The surface this nanobody covered on its target, a sulfurtransferase, was a largely helical patch of acidic side chains mixed with aromatic and aliphatic ones. All structures and binding effects described here were computed, and none was observed experimentally.

Target sequence: MAIEANGKTFETDEEGYLVNLSEWEPAVAEVMAKEDDLELTDEHWDIINFLREYYEEYQIAPAVRVLTKAVGKKLGKEKGNSKYLYALFPYGPGKQACRFAGLPKPTGCI

Starting nanobody (VHH): QVQLVESGGGLVQVGGSLRLSCVVSGSIASLYSIGWYRQAPGKRREMVADIKILDKTEYAGSVKGRFTISRDNAKKTSYLQMNNVKPEDTGVYYCRLYNYRDYWGQGTQVTVSS

Folding the sequences together gives this model.
Amino acid sequence: MAIEANGKTFETDEEGYLVNLSEWEPAVAEVMAKEDDLELTDEHWDIINFLREYYEEYQIAPAVRVLTKAVGKKLGKEKGNSKYLYALFPYGPGKQACRFAGLPKPTGCI
Amino acid sequence: QVQLVESGGGLVQVGGSLRLSCVVSGSIASLYSIGWYRQAPGKRREMVADIKILDKTEYAGSVKGRFTISRDNAKKTSYLQMNNVKPEDTGVYYCRLYNYRDYWGQGTQVTVSS
Repeated sequence: MAIEANGKTFETDEEGYLVNLSEWEPAVAEVMAKEDDLELTDEHWDIINFLREYYEEYQIAPAVRVLTKAVGKKLGKEKGNSKYLYALFPYGPGKQACRFAGLPKPTGCI
Repeated sequence: QVQLVESGGGLVQVGGSLRLSCVVSGSIASLYSIGWYRQAPGKRREMVADIKILDKTEYAGSVKGRFTISRDNAKKTSYLQMNNVKPEDTGVYYCRLYNYRDYWGQGTQVTVSS
């Protein structure tokens, strides 16, 4: 499987996750979102940026519950909840957001 | 649309202190890494200090223990506290913001005099 972005080809697995995580660049997230009929906003990028730094630090994709708590701490209770996150990522704030962020599939909410 | 404006540069005596500020304006994600870089005359731009989304800080070895990076997220402002400055600290100091795009300020001159 593959995605085309910025004149480059990025290999993906059968579920649409990047195979080579180190090759990720922001254009990959925008192409993946467009394929899901989403336009990435600053609010989406808050989640994607958090996920990428979390993975850089801990080498694991956070489960949705971990993400939700962290968003609440950083951005406040009105954003640290399931309703807010599913509005941004309708196909799953763990799965969809980690896929856009170029992370492996999260382990907690397959 | 995103602008980074540095301030607080100027002349400072060896051993003195300065506080630089970087104000972020425009439409941008609320979570980002922000840092300070500097360029001395005839040298390449180098990292000085950085503060990550998860609040981890990093410093160049040459400034560790003398400089402190901080930020006020409510004011969208980053600070670089420069203490015990040395002649080698002379240069143009740039604020950098990184998330999914890379933004730079115009720079503020710091000159350390004896």

Numbering runs sequentially along each chain and follows no antibody scheme. Every mutation was in the binder, made on the best design so far, called the baseline.

Trial 1 combined I53T and N99T. The binder's Ile53, in CDR2, had packed against the target's Asn49, Phe50 and Glu53, while its CDR3 Asn99 only grazed target Asn49. Predicted affinity fell sharply, and no reliable pose emerged. The smaller, more polar threonine may have covered the target's Phe50 poorly.

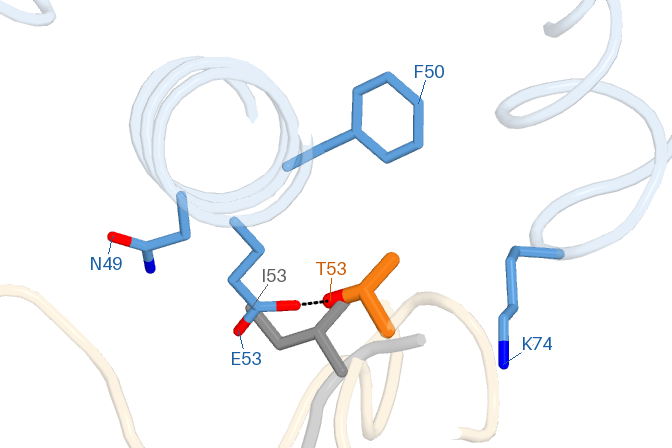
I53T beside target Asn49, Phe50, Glu53 and Lys74, with the old side chain gray, the new one orange and target residues blue. Here and below, any dashes link polar atoms that lie close in one sampled model; the description keeps to bonds found in a majority of the models.

Trial 2 tried A29S, L31W, D55S and N99L. In CDR1, Ala29 had rested on target Trp45 and Asp46, and Leu31 on target Asp46 and Leu75. In CDR2, Asp55 had formed a salt bridge with target Lys74. The variant was a far poorer predicted binder, with no dependable pose. Crowding by tryptophan and loss of the charge pair were both plausible causes.

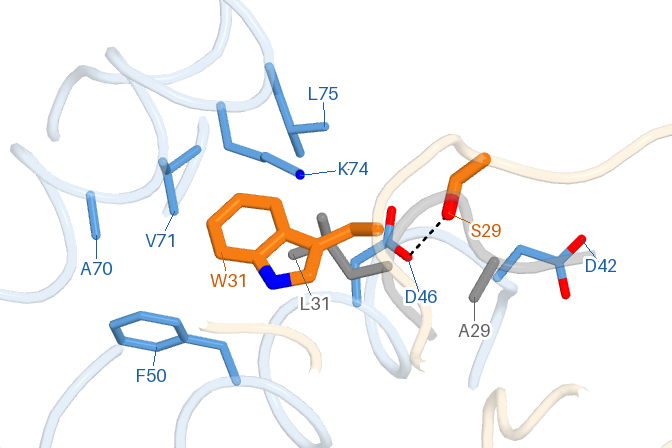
L31W and A29S near target Asp46, Phe50, Lys74 and Leu75.

Trial 3 paired A29S with L31D, changing two binder residues that lay against the target's Asp46. This was predicted to impair binding severely and left the pose uncertain. Aspartate would have put a negative charge beside that carboxylate, and repulsion probably followed.

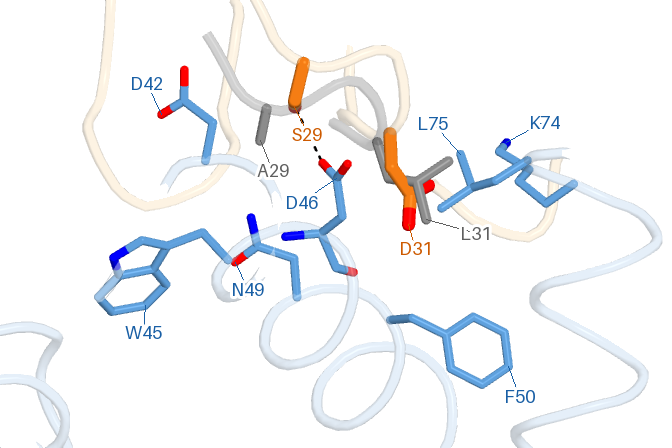
L31D and A29S near target Trp45, Asp46 and Leu75.

Trial 4 introduced L31Y and I53N, replacing the binder's nonpolar contacts with target Leu75 and Phe50, respectively. Predicted affinity was much lower, and the binder could not be placed reliably. Tyrosine may have been too bulky, or asparagine too polar.

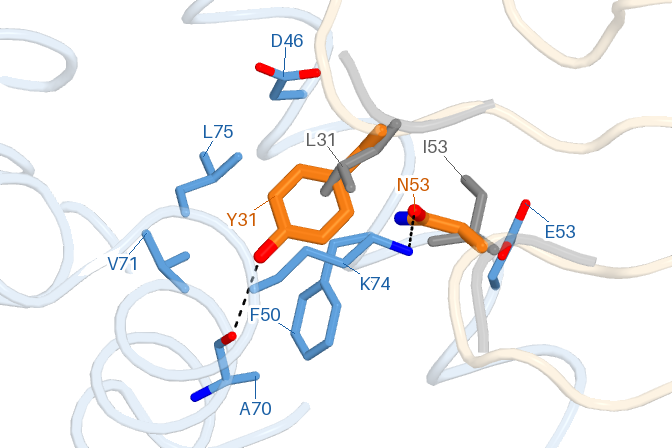
L31Y and I53N near target Asp46, Phe50, Glu53 and Leu75.

Trial 5 used L31F and L54N. The binder's Leu31 had touched target Asp46 and Leu75, and its CDR2 Leu54 had packed on target Phe50 and Glu53. Predicted affinity decreased steeply, again without a trustworthy pose. Phenylalanine kept the nonpolar character, so either its shape or the loss of Leu54's packing could have been responsible.

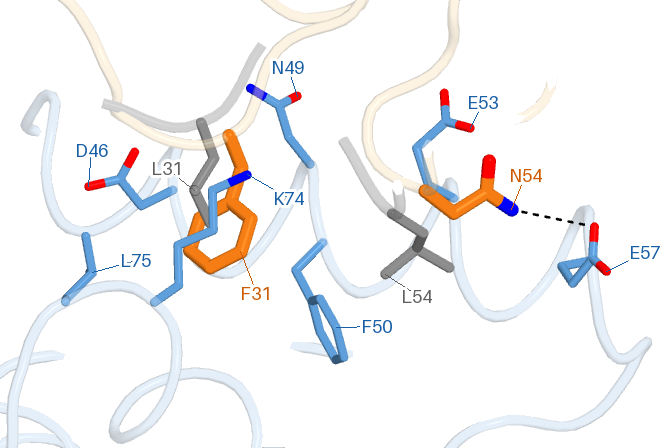
L31F and L54N near target Phe50, Glu53 and Leu75.

Trial 6 brought together S27Y, S33N, D55E and Y100H. In CDR1, Ser27 had hydrogen-bonded to target Asp42, and Ser33 had barely reached target Glu53. The binder's Asp55 had paired with target Lys74, and its CDR3 Tyr100 had packed on target Pro26 and Trp45 while bonding to Asp42. Predicted affinity rose, and this became the baseline.

The binder's Tyr27 now packed on target Asp42 and hydrogen-bonded to Glu43, its Asn33 bonded to target Glu53, and its Glu55 kept the salt bridge. Its His100 preserved the ring packing but bonded to target Asn49 instead. The new polar contacts may have outweighed some lost CDR1 contacts, though no single mutation could be credited.

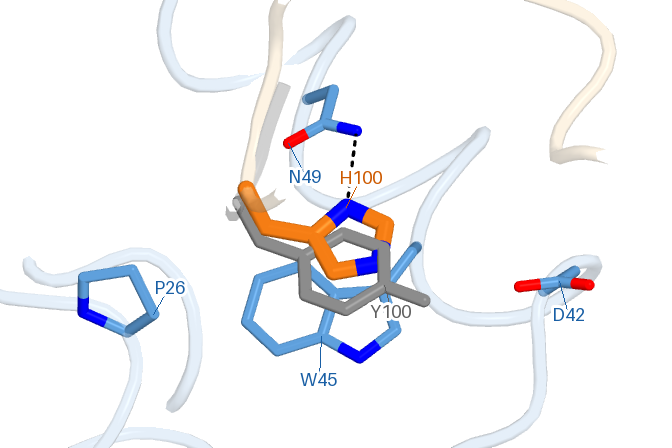
Y100H beside target Pro26, Asp42, Trp45 and Asn49.

Trial 7 tested L31K and H100A. The binder's Leu31 had by then been packing on target Asp46, Lys74 and Leu75, and its His100 on target Pro26 and Trp45. Predicted affinity fell a long way, with no settled pose. Lysine may have been repelled by the target's Lys74, while alanine offered little to replace the ring.

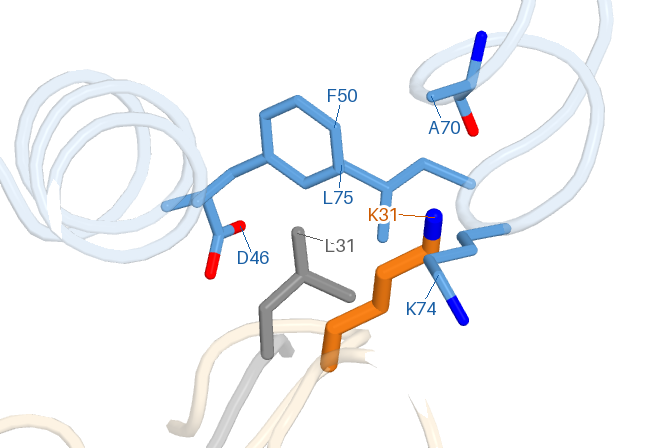
L31K near target Asp46, Lys74 and Leu75.

Trial 8 made A29S, N33S, H100R and R101G. The binder's Ala29 had packed on target Asp42, which its Arg101 only brushed, while its Asn33 and His100 had bonded to target Glu53 and Asn49, respectively. The result was a poorer predicted binder. Its Arg100 formed salt bridges with target Glu30 and Asp42, and its Ser29 bonded to target Asp46, but its Ser33 hardly reached the target and Gly101 made no lasting contact. The gains apparently could not offset the lost contacts, including those with target Pro26, Asn49 and Glu43.

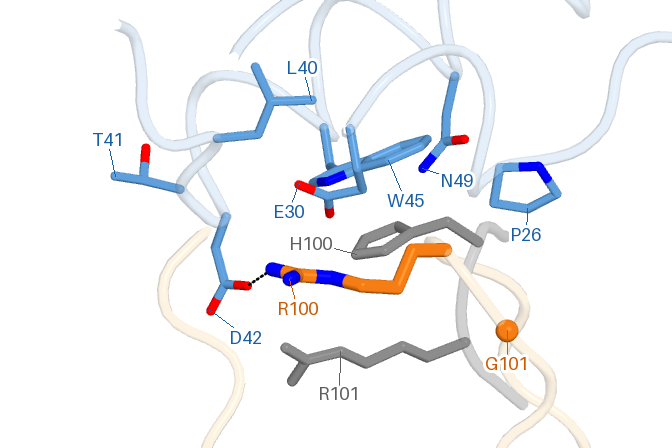
H100R and R101G near target Pro26, Glu30, Asp42, Trp45 and Asn49.

Trial 9 altered CDR1 with Y27R, I28T, A29I and L31K. The binder's Tyr27, Ala29 and, marginally, Ile28 had touched target Asp42, while its Leu31 had lain against target Lys74 and Leu75. Predicted affinity was far lower, and the pose was unresolved. Lysine at binder position 31 was again a suspect, as was the extra bulk at 29.

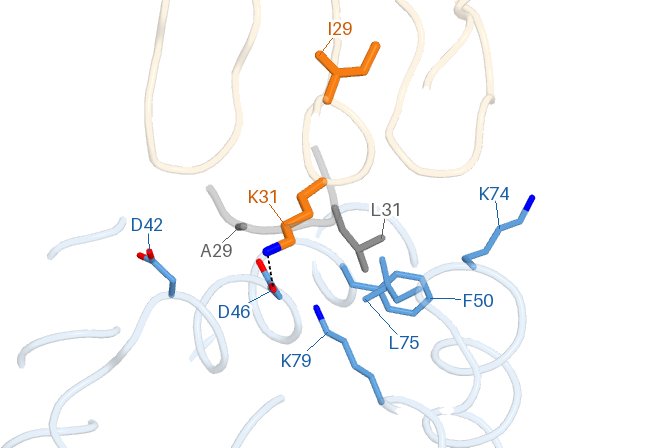
L31K and A29I near target Asp42, Asp46, Lys74 and Leu75.

Trial 10 combined Y27S and H100I. The binder's Tyr27 had engaged target Asp42 and Glu43, and its His100 target Pro26, Trp45 and Asn49. The pair was predicted to impair binding greatly and gave no credible pose. Serine had been tolerated in the starting design, which pointed tentatively to isoleucine, with neither a flat ring nor a polar group.

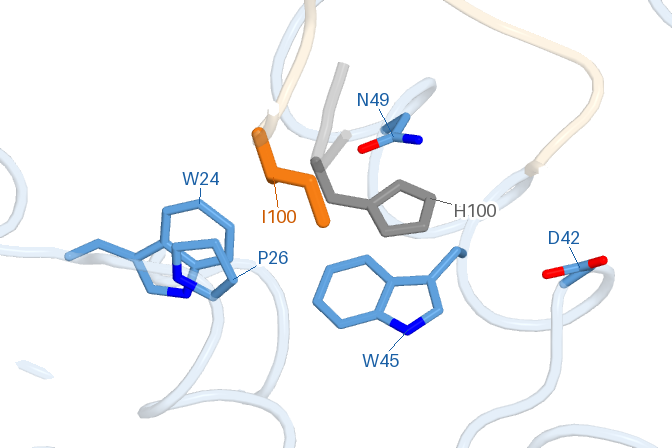
H100I beside target Pro26, Trp45 and Asn49.

Trial 11 introduced S30T and L54D. The backbone of the binder's Ser30 had bonded to target Asp46, and its Leu54 had packed on target Phe50, Glu53, Tyr54 and Glu57. Predicted affinity decreased drastically, leaving no clear pose. The likelier cause was aspartate, which would have traded nonpolar packing for a negative charge near two glutamates.

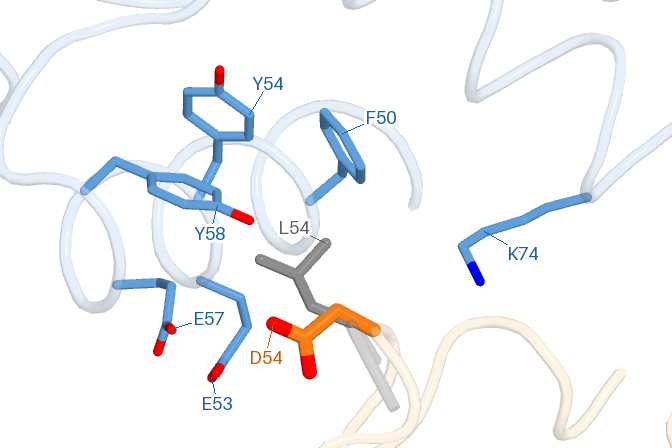
L54D beside target Phe50, Glu53, Tyr54 and Glu57.

Trial 12 paired Y27K with K52N. The binder's Tyr27 had contacted target Asp42 and Glu43, whereas its CDR2 Lys52 had only skimmed target Glu53. Predicted affinity increased, and both mutations entered the baseline. The binder's Lys27 formed a salt bridge with target Asp42, while its Asn52 stayed peripheral. Charge complementarity was a reasonable explanation, although the binder's Ile53, Lys56 and His100 also gained contacts.

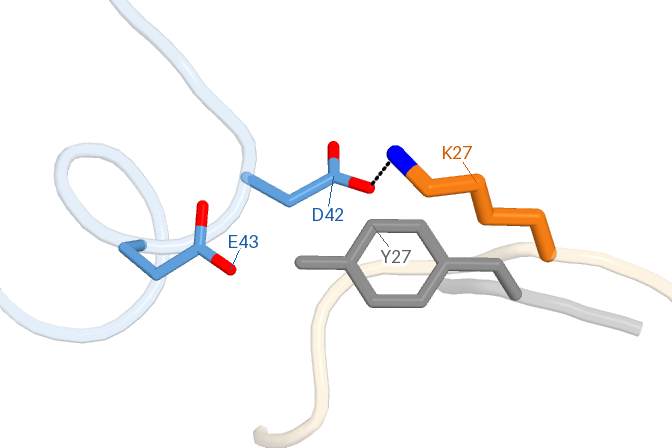
Y27K beside target Asp42 and Glu43.

Trial 13 tried I28R and N52K, at binder positions that had made only glancing contact with target Asp42 and Glu53, respectively. Predicted affinity fell heavily. The binder's Arg28 formed a salt bridge with target Asp46 but sat near the like charge of Lys79, and the backbone bonds from binder Ser30 and Leu31 to that aspartate disappeared. Earlier baselines had carried Lys52, so arginine disturbing CDR1 seemed the more probable cause.

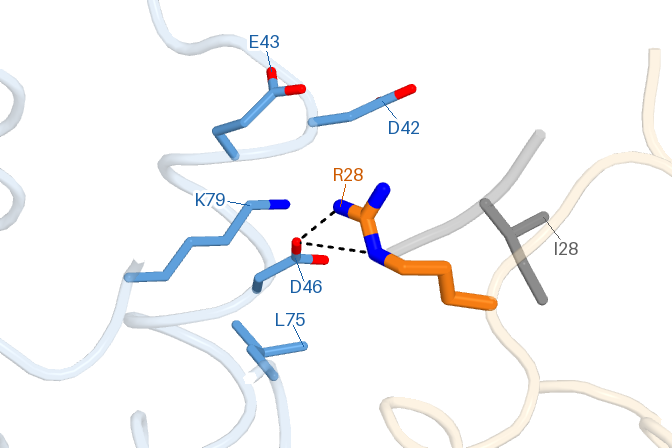
I28R near target Asp42, Asp46 and Lys79.

Trial 14 made S30T, L31T, I53P and H100F. The binder's Ser30 and Leu31 had held target Asp46 through their backbones, its Ile53 had packed on target Phe50, and its His100 had bonded to target Asn49. This was a much poorer predicted binder, without a reliable pose. Proline may have distorted CDR2, and phenylalanine lacked histidine's hydrogen-bonding nitrogens.

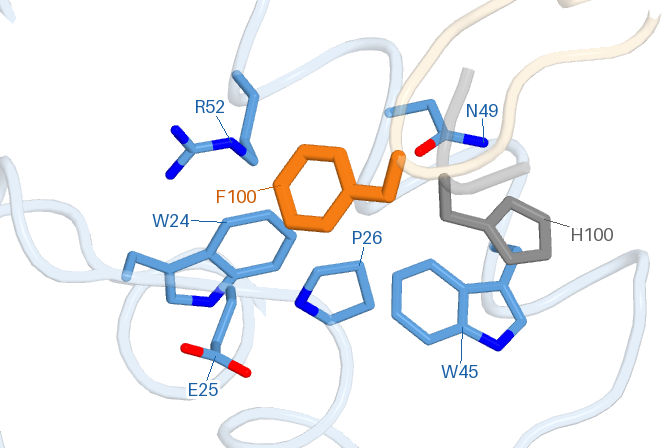
H100F beside target Pro26, Trp45 and Asn49.

Trial 15 tested I28L and N33E. The binder's Ile28 had scarcely touched target Asp42, while its Asn33 had hydrogen-bonded to target Glu53. Predicted affinity was far lower, with the pose in doubt. Setting one glutamate against another probably turned an attraction into repulsion.

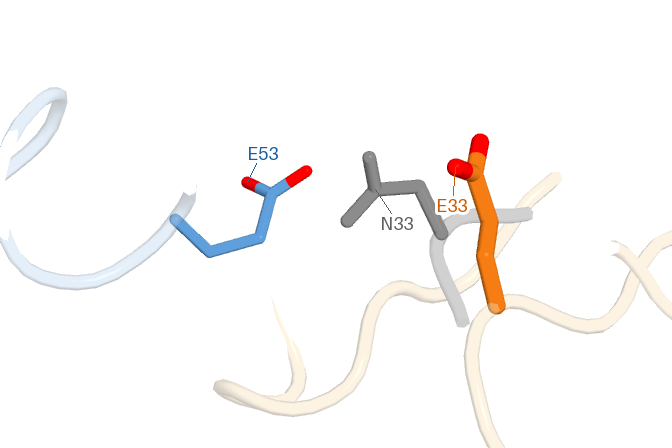
N33E beside target Glu53.

Trial 16 combined I28L, L31P, N33R and I53G. The binder's Ile28 had been marginal, but its Leu31, Asn33 and Ile53 had engaged target Leu75, Glu53 and Phe50, respectively. Predicted affinity decreased sharply, and no convincing pose was found. Proline has no backbone NH to donate and glycine no side chain to pack, losses that may have outweighed any attraction from arginine.

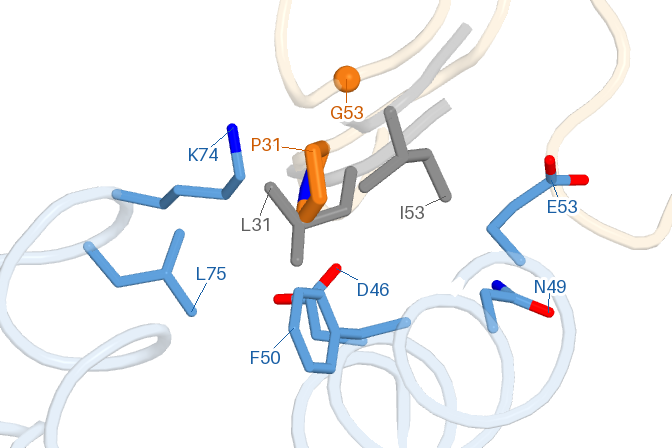
L31P and I53G near target Asp46, Phe50, Lys74 and Leu75.

Trial 17 used K27R and S30T. The binder's Lys27 had paired with target Asp42, and its Ser30 backbone had bonded to target Asp46. Predicted affinity rose substantially, making this the baseline. The binder's Arg27 formed salt bridges with both target Asp42 and Glu43, plausibly helped by its broad guanidinium group. Its Thr30 kept the backbone bond and added packing on target Leu75. Both substitutions had appeared in earlier losing trials, suggesting that their companions had caused those losses.

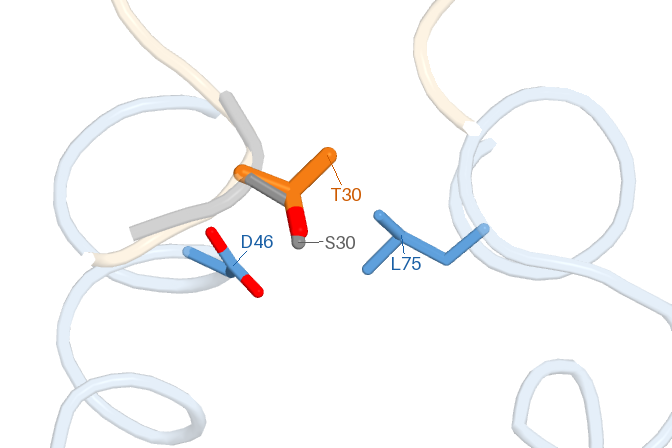
S30T beside target Asp46 and Leu75.

That design was the best overall, with a confidently modelled interface and far higher predicted affinity than the start. It carried S27R, S30T, S33N, K52N, D55E and Y100H.

Final nanobody: QVQLVESGGGLVQVGGSLRLSCVVSGRIATLYNIGWYRQAPGKRREMVADINILEKTEYAGSVKGRFTISRDNAKKTSYLQMNNVKPEDTGVYYCRLYNHRDYWGQGTQVTVSS

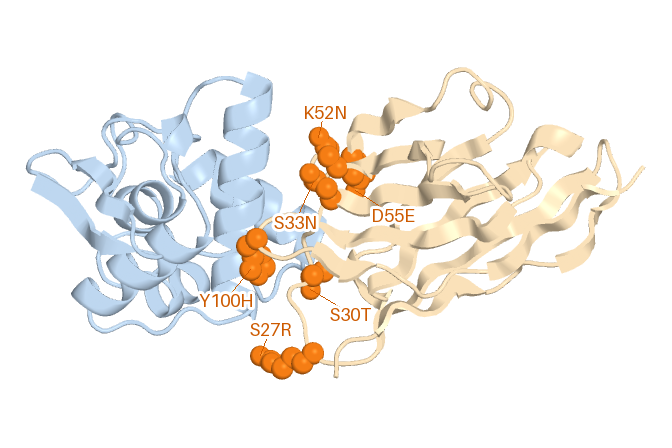
The final complex, with the target pale blue, the binder pale orange and side chains that differ from the start as orange spheres.

For this target, the predictions favored a positive side chain at binder position 27, particularly arginine, facing target Asp42 and Glu43. They favored threonine at 30 and leucine at 31 against target Leu75, with their backbones bonded to target Asp46, and aliphatic Ile53 and Leu54 in the binder covering target Phe50. Neutral hydrogen-bonding residues at binder positions 33 and 99 suited target Glu53, and binder Lys56 complemented target Glu57. At binder position 100, a polar ring could both pack on target Pro26 and Trp45 and bond to Asn49.

The predictions argued against replacing the binder's Leu31, Ile53 or Leu54, placing acidic side chains at 31, 33 or 54, or adding a salt bridge at the expense of CDR1's backbone bonds. Because every trial changed several residues, these preferences remained inferences from combinations.